The binder covers a helical surface of a bacterial aldo/keto reductase, where a patch of leucine and alanine lies beside a group of charged side chains. The binder itself is a minibinder of 85 residues. Every outcome reported here, like every structure, reflects how a structure prediction model sees the interface, and none comes from an experiment.

The target sequence is MKLALGGAQFGFAYGVSNSTGQVPRQEARKIVSLARLAGVDTIDTAISYGDSEICLGEIGVGDFRVVTKLPPMPDDIADAADWVRGQITGSLNRLGVARVHGLLLHRADQLLGKQGQTLASALLRARQDGLVGKVGVSIYDPEQLAAIMPVCTPDIVQAPLNLLDRRLETSGWLQRLHDVGVEVHTRSAFLQGLLVMNQATMPPRFGRWRVLWDTWQTWLDAHGVSATRACLQYPLSFPQVDRVVVGVSSTAEFRMLLDDAAVVATTTELPDLACTDMDLINPSNWNRL

The starting binder sequence is RTADDLLSKETSDKILDFVVEYGKPFFKLWLLFDRIVAGRATEEEREEFLQEMENQIEAYKKNPDNEEYRLMGEVAEIQLEALEK

The two are predicted to dock like this:
Amino acid sequence: MKLALGGAQFGFAYGVSNSTGQVPRQEARKIVSLARLAGVDTIDTAISYGDSEICLGEIGVGDFRVVTKLPPMPDDIADAADWVRGQITGSLNRLGVARVHGLLLHRADQLLGKQGQTLASALLRARQDGLVGKVGVSIYDPEQLAAIMPVCTPDIVQAPLNLLDRRLETSGWLQRLHDVGVEVHTRSAFLQGLLVMNQATMPPRFGRWRVLWDTWQTWLDAHGVSATRACLQYPLSFPQVDRVVVGVSSTAEFRMLLDDAAVVATTTELPDLACTDMDLINPSNWNRL
Amino acid sequence: RTADDLLSKETSDKILDFVVEYGKPFFKLWLLFDRIVAGRATEEEREEFLQEMENQIEAYKKNPDNEEYRLMGEVAEIQLEALEK
Repeated sequence: MKLALGGAQFGFAYGVSNSTGQVPRQEARKIVSLARLAGVDTIDTAISYGDSEICLGEIGVGDFRVVTKLPPMPDDIADAADWVRGQITGSLNRLGVARVHGLLLHRADQLLGKQGQTLASALLRARQDGLVGKVGVSIYDPEQLAAIMPVCTPDIVQAPLNLLDRRLETSGWLQRLHDVGVEVHTRSAFLQGLLVMNQATMPPRFGRWRVLWDTWQTWLDAHGVSATRACLQYPLSFPQVDRVVVGVSSTAEFRMLLDDAAVVATTTELPDLACTDMDLINPSNWNRL
Repeated sequence: RTADDLLSKETSDKILDFVVEYGKPFFKLWLLFDRIVAGRATEEEREEFLQEMENQIEAYKKNPDNEEYRLMGEVAEIQLEALEK
């Protein structure tokens, strides 16, 4: 199963389309139970996702391939290996597991800074010590990989891939990572819900791109396909993608996504939505809109 | 339309608990129910689902003391009644 369960919504209110807040613990238990039943084997979380790791630990997730992420290392850390071990130990305690499948740098650009080599060595040591199975990076722009790969050859790369942001594929990096055996995870299939929300209720700050939204709605109407299915099938269509990380707020939402993932990919004219405007495709810029 | 539009949270959780306990055949039927509610099922898929729900209710009637068949029949009744709305 290529779907992986995202965990940001277990830790805080997440996503521009979120009207219900953080997922309650009882609902999170049911979502995880549904993931097991469906054959989802991977959970993606992060230290910075509020109480997400604690929530998952209370549920019990030792049967999953858990991937978590280190926050940025402070500039004043004298011993990177000790800092990384301390962060991992905290995650293992919160998650209630002896090891995780993957540990990613949440901000991969740290590998390009003055402590990059020291941080890379600390990650490899954590892998050698058996606390993490694989080490890797979460990136925004695939072009970062040209500089990252010589500093630290990751076991896992997580990158955005959606109907607006196609750069992981169009840059050629998806194929390059696959060819050298790097495990590839994608995120943001729904762009925090923006691509699947009712356009009439879309926040006015996204009105700058109304031509894209009109193109999107016209394409959906012409093809008779739900926004959710179209958004999900795009990253799933790439054999080089190992996992597609999705967040869900309810078991009903998750059942719909699981059904969409099980449908055999059809033809495949894509909507004309490809976009390089970083103000749209990078959610970290949305607070300035 | 979703199953949340037709079923209470408590009723949906009852179906989830049954499906988790009794496994993948019932999970596949539950996904088909969601597809029908959303208007995404073919007419053939809809007819197959309705027939299977009736078969499960009949199995319950023939085996009223079997807990699995009772729960299966109750879940089937819930789903069938919801589709009649």

In the starting model, binder L16 and V19 on helix 1 and F27 on helix 2 together cover target K30, L34, L37 and A38. Further along helix 2, W30, L31 and D34 gather around target R255, while binder R35 and the loop residue R40 reach the target's aspartates. Each candidate is made from the running best, initially this design, and compared with it.

The first candidate, L31V, ranks worse. Binder L31 rests against target R255, and with valine in its place the complex cannot be modelled reliably. Valine is shorter and less suited to a helix, so it may reach the arginine's aliphatic stem less well. Leucine stays.

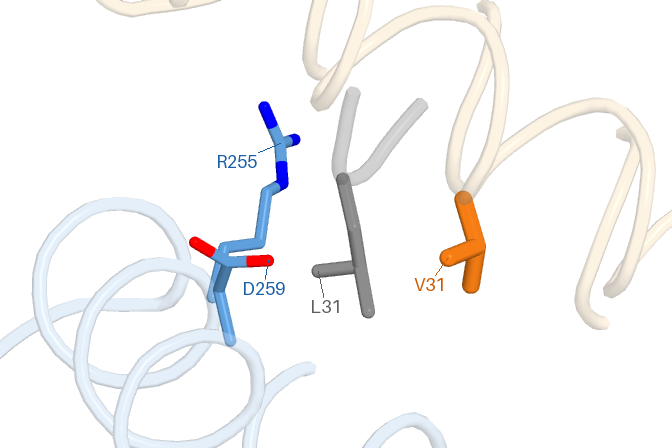
Binder L31V is shown near target R255 and D259, with the old side chain in gray, the new one in orange and target residues in blue. The close-ups each come from a single predicted structure, whose polar contacts are dashed; the text counts only contacts that most of the models share.

Combining G23N with R35H is disfavored by the calculation. Binder G23, in a loop, only grazes target L37, whereas R35 forms a salt bridge with target D259. The candidate has no dependable placement on the target. Losing either glycine's backbone freedom or arginine's charge could be responsible, and neither substitution is kept.

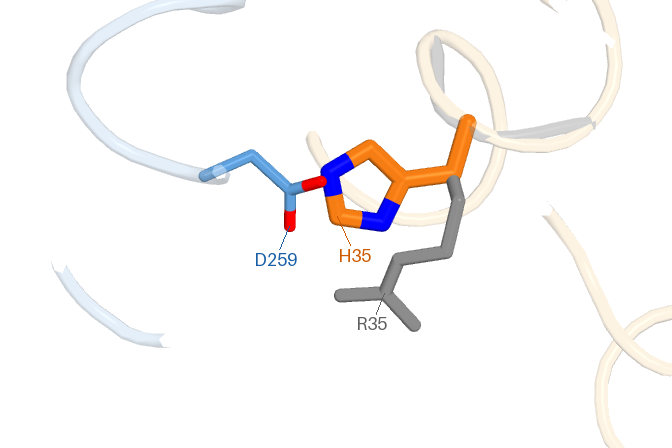
Binder R35H is overlaid on the earlier design's pose beside target D259.

A3S with N66K ranks better and becomes the running best. Both are loop positions. Binder A3 hardly reaches target R255, but serine's hydroxyl makes a hydrogen bond to it; position 66 has no lasting contact before or after. Binder D4 also gains a salt bridge to R255 and W30 meets target L34, while K9 loses its salt bridge to target E27 and D13 its packing against target K30. The added polar contacts plausibly explain the gain, although the two substitutions are not tested separately.

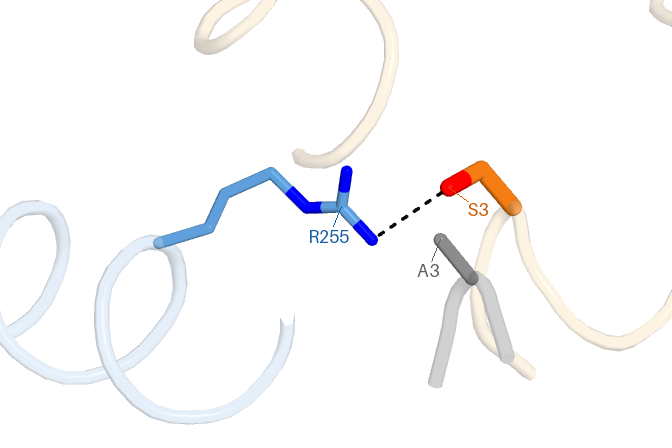
Binder A3S is shown with target R255.

K24V, on helix 2, is far inferior by the score and is discarded. Binder K24 only brushes target L37, yet the valine variant yields no trustworthy arrangement of the complex. So light a contact does not explain the size of the loss; a branched valine may disturb the start of the helix.

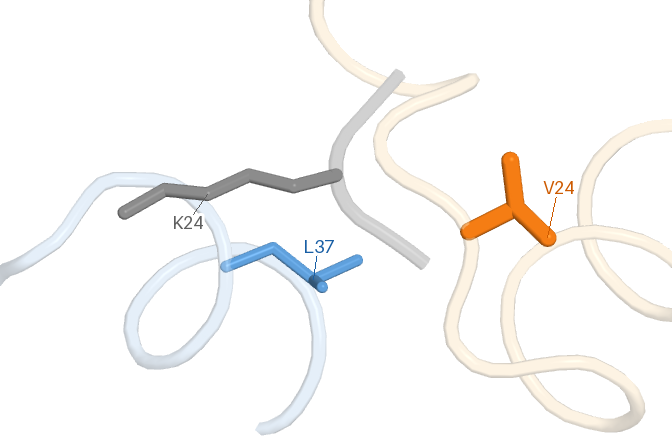
Binder K24V is overlaid on the earlier design's pose beside target L37.

The calculation favors V20I, which is carried forward. On helix 1, binder V20 lies against target S33, and isoleucine keeps that contact while extending to target K30. Its extra carbon probably fills space beside the nonpolar part of the lysine.

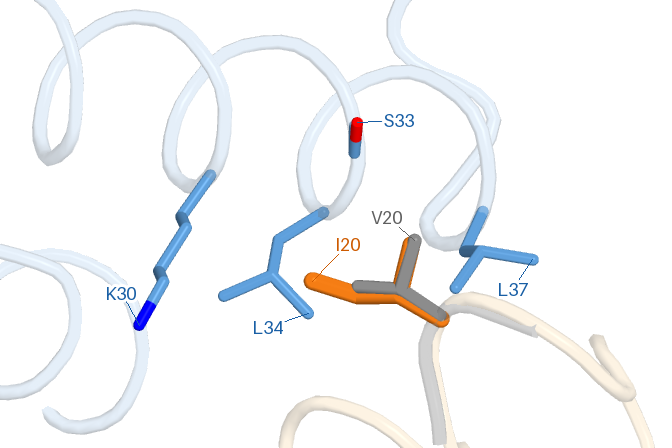
Binder V20I is shown with target K30, S33, L34 and L37.

L16D, a turn earlier on the same helix, is superior by the score and joins the running best. Leucine contacts target L34 and T251. Aspartate gives up L34 but stays against T251, hydrogen bonds to it and forms a salt bridge with target R255. Elsewhere, binder T2 meets target M256 and K9 regains target E27, although D13 now lies near that like charge. Binder D4 loses its bridge to R255, and W30 its contact with L34. Position 16 appears to border both nonpolar and polar surface, so a charge can find partners there.

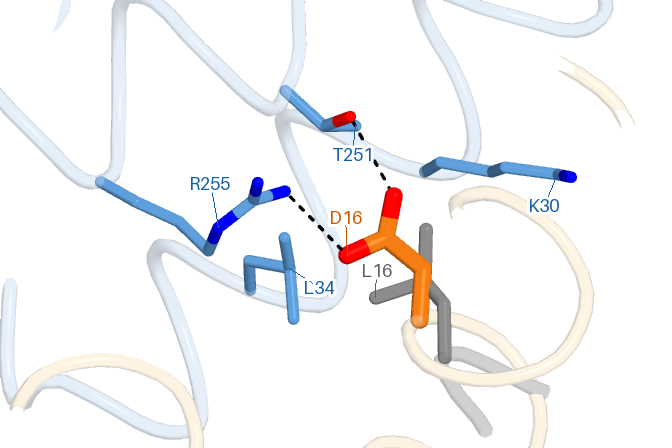
Binder L16D is shown with target K30, L34, T251 and R255.

With R40E, the design ranks far worse, and arginine is retained. Binder R40 forms salt bridges with target D259 and D260, despite lying near the positive target R229. The glutamate variant cannot be positioned with confidence, probably because its negative charge is repelled by the aspartates.

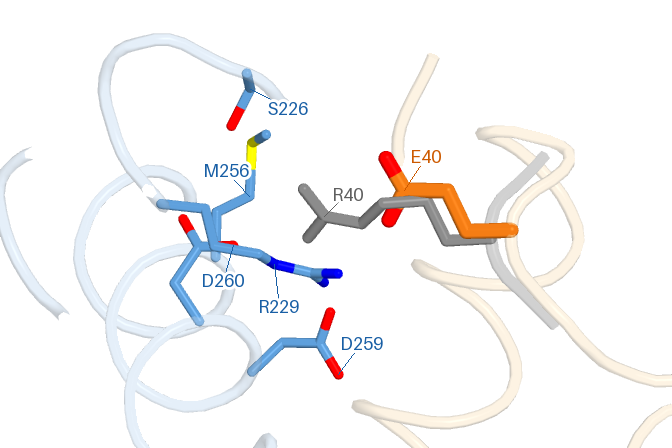
Binder R40E is overlaid on the earlier design's pose near target R229, D259 and D260.

D34F leaves the ranking about level and is not adopted. Phenylalanine still leans on target R255 but cannot form aspartate's salt bridge. Binder W30 gains contact with target L34 and L258, and R40 with target M256, while binder T2, D16 and K24 lose their packing against target M256, T251 and L37, respectively. These shifts may offset one another, and the salt bridge at position 34 seems replaceable.

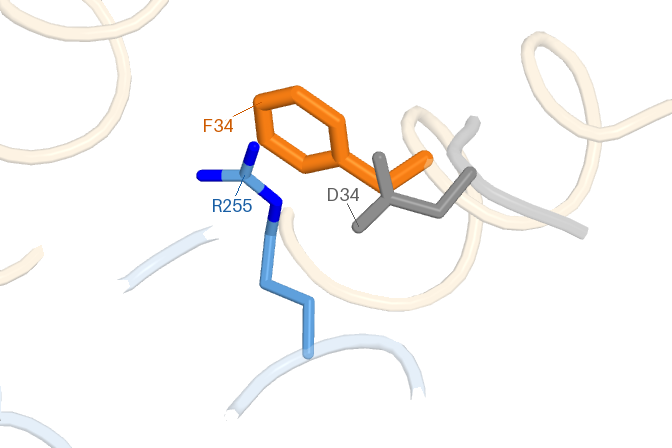
Binder D34F is shown with target R255.

The calculation is essentially indifferent to R40Y, so the running best is unchanged. Tyrosine settles against target S226, giving up the bridges to target D259 and D260 but also removing the like charge near target R229. Binder T2 loses target M256. Read alongside R40E, this suggests that the positive charge is dispensable here, whereas a negative one is poorly tolerated.

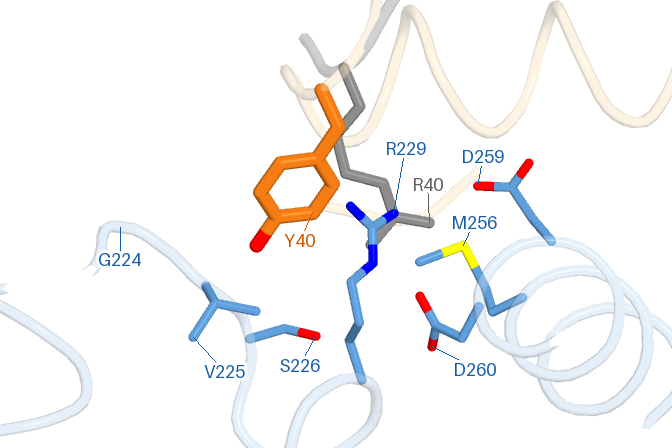
Binder R40Y is shown with target S226, R229, D259 and D260.

R35H, now made alone, is strongly disfavored by the calculation and is dropped. Histidine touches target D259 and hydrogen bonds to it, but the salt bridge is gone. Binder F27 and L31 also lose target R255, and K24 loses target L37, although W30 gains target L34. A shorter, mostly neutral side chain apparently cannot stand in for arginine, which may also account for the earlier result with G23N.

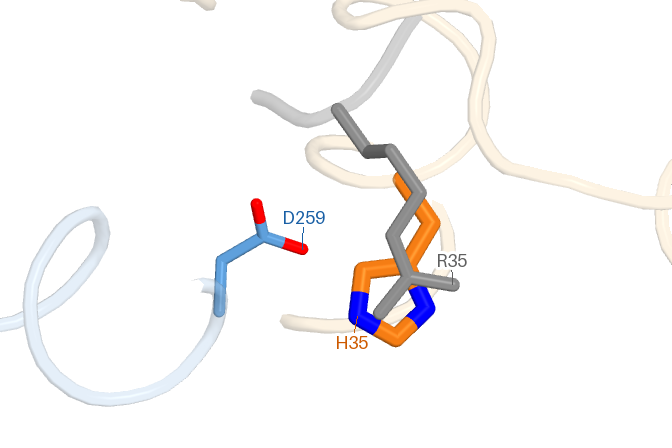
Binder R35H is shown with target D259.

The T2W candidate ranks far worse, leaving threonine in place. Binder T2, in the N-terminal loop, sits against target M256, and with tryptophan the prediction finds no reliable binding mode. The large indole ring may simply not fit there.

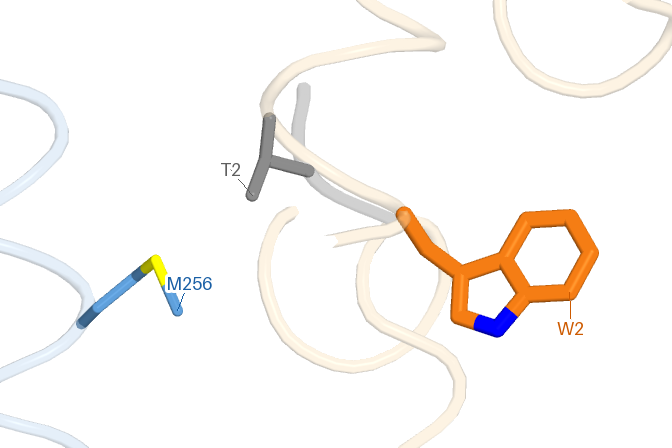
Binder T2W is overlaid on the earlier design's pose beside target M256.

F27L is favored by the calculation and enters the running best. From helix 2, phenylalanine spans target L34, L37, A38, R255 and L258, whereas leucine touches only L37 and A38. The contacts alone do not explain the gain, though a smaller side chain might let the helix sit more comfortably on the nonpolar patch.

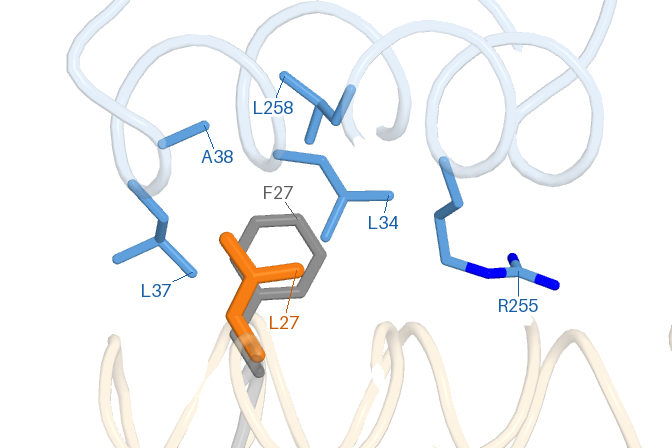
Binder F27L is shown with target L34, L37, A38, R255 and L258.

Together, T2S, D16F, I20Y and R40Q are far inferior by the score, and the candidate is set aside. In the running best, binder T2 contacts target M256, D16 engages target T251 and R255, I20 lies against target K30, S33 and L34, and R40 bridges the target aspartates. No credible placement emerges once all four change. Tyrosine could crowd the target helix, but the loss cannot be assigned to any one substitution.

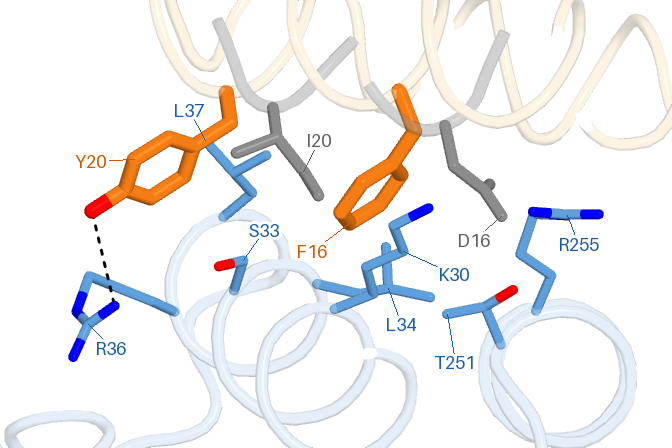
Binder I20Y and D16F are shown with target K30, S33, L34, T251 and R255.

A candidate carrying D16F, I20V, K28L and L31I ranks better, and all four are kept. Binder F16 exchanges the polar contacts with target T251 and R255 for packing against target K30 and L34. Binder V20 only skims target S33, L34 and L37, and position 28 still has no persistent partner. Binder I31 keeps leucine's contacts with target R255 and L258 and adds D259. Meanwhile binder D4 recovers its bridge to R255, perhaps compensating for D16, and T2 reaches target A252. On helix 1, K9 leaves target E27 for the like-charged K30, D17 loses its bridge to K30, and D13 is no longer near E27. No substitution can be credited alone, but F16 is evidently acceptable in this setting.

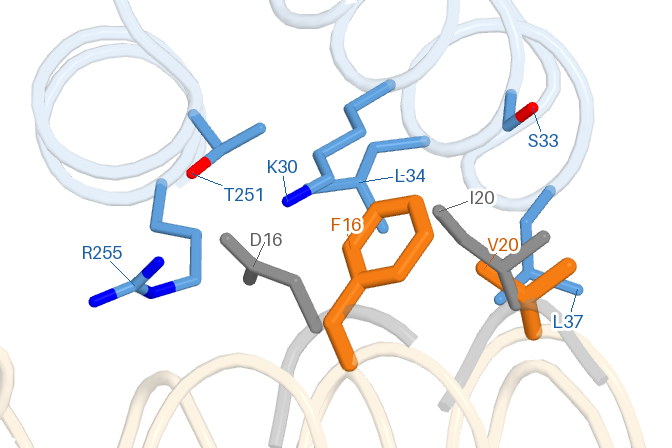
Binder D16F and I20V are shown with target K30, S33, L34, L37, T251 and R255.

This candidate is the best overall, ranking far better than the start, and its interface is predicted with confidence. It carries A3S, L16F, F27L, K28L, L31I and N66K, with position 20 back at valine.

Its sequence is RTSDDLLSKETSDKIFDFVVEYGKPFLLLWILFDRIVAGRATEEEREEFLQEMENQIEAYKKNPDKEEYRLMGEVAEIQLEALEK

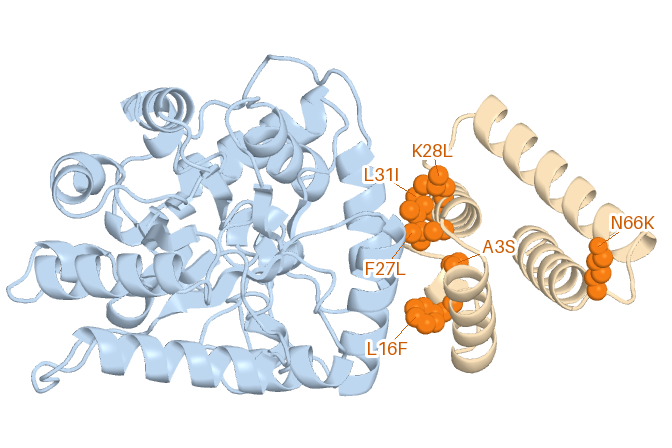
The final complex is shown with the target in pale blue, the binder in pale orange and side chains that differ from the start as orange spheres.

Against this target, the predictions favor a binder that covers the nonpolar patch and surrounds target R255. Binder K24 and L27 cover target L37 and A38, with leucine preferred to phenylalanine at 27. Binder W30 and a leucine or isoleucine at 31 lie along R255, while D4 and D34 pair with its charge, although phenylalanine serves about equally at 34. Binder position 16 accepts either an aspartate facing target T251 and R255 or, with accompanying changes, a phenylalanine facing target K30 and L34. Position 20 suits a branched aliphatic residue, isoleucine being preferred when changed alone. At the acidic edge, the predictions favor arginine at binder 35 opposite target D259, and accept arginine or tyrosine at 40. They disfavor histidine at 35, glutamate at 40, valine at 24 or 31, and tryptophan at 2.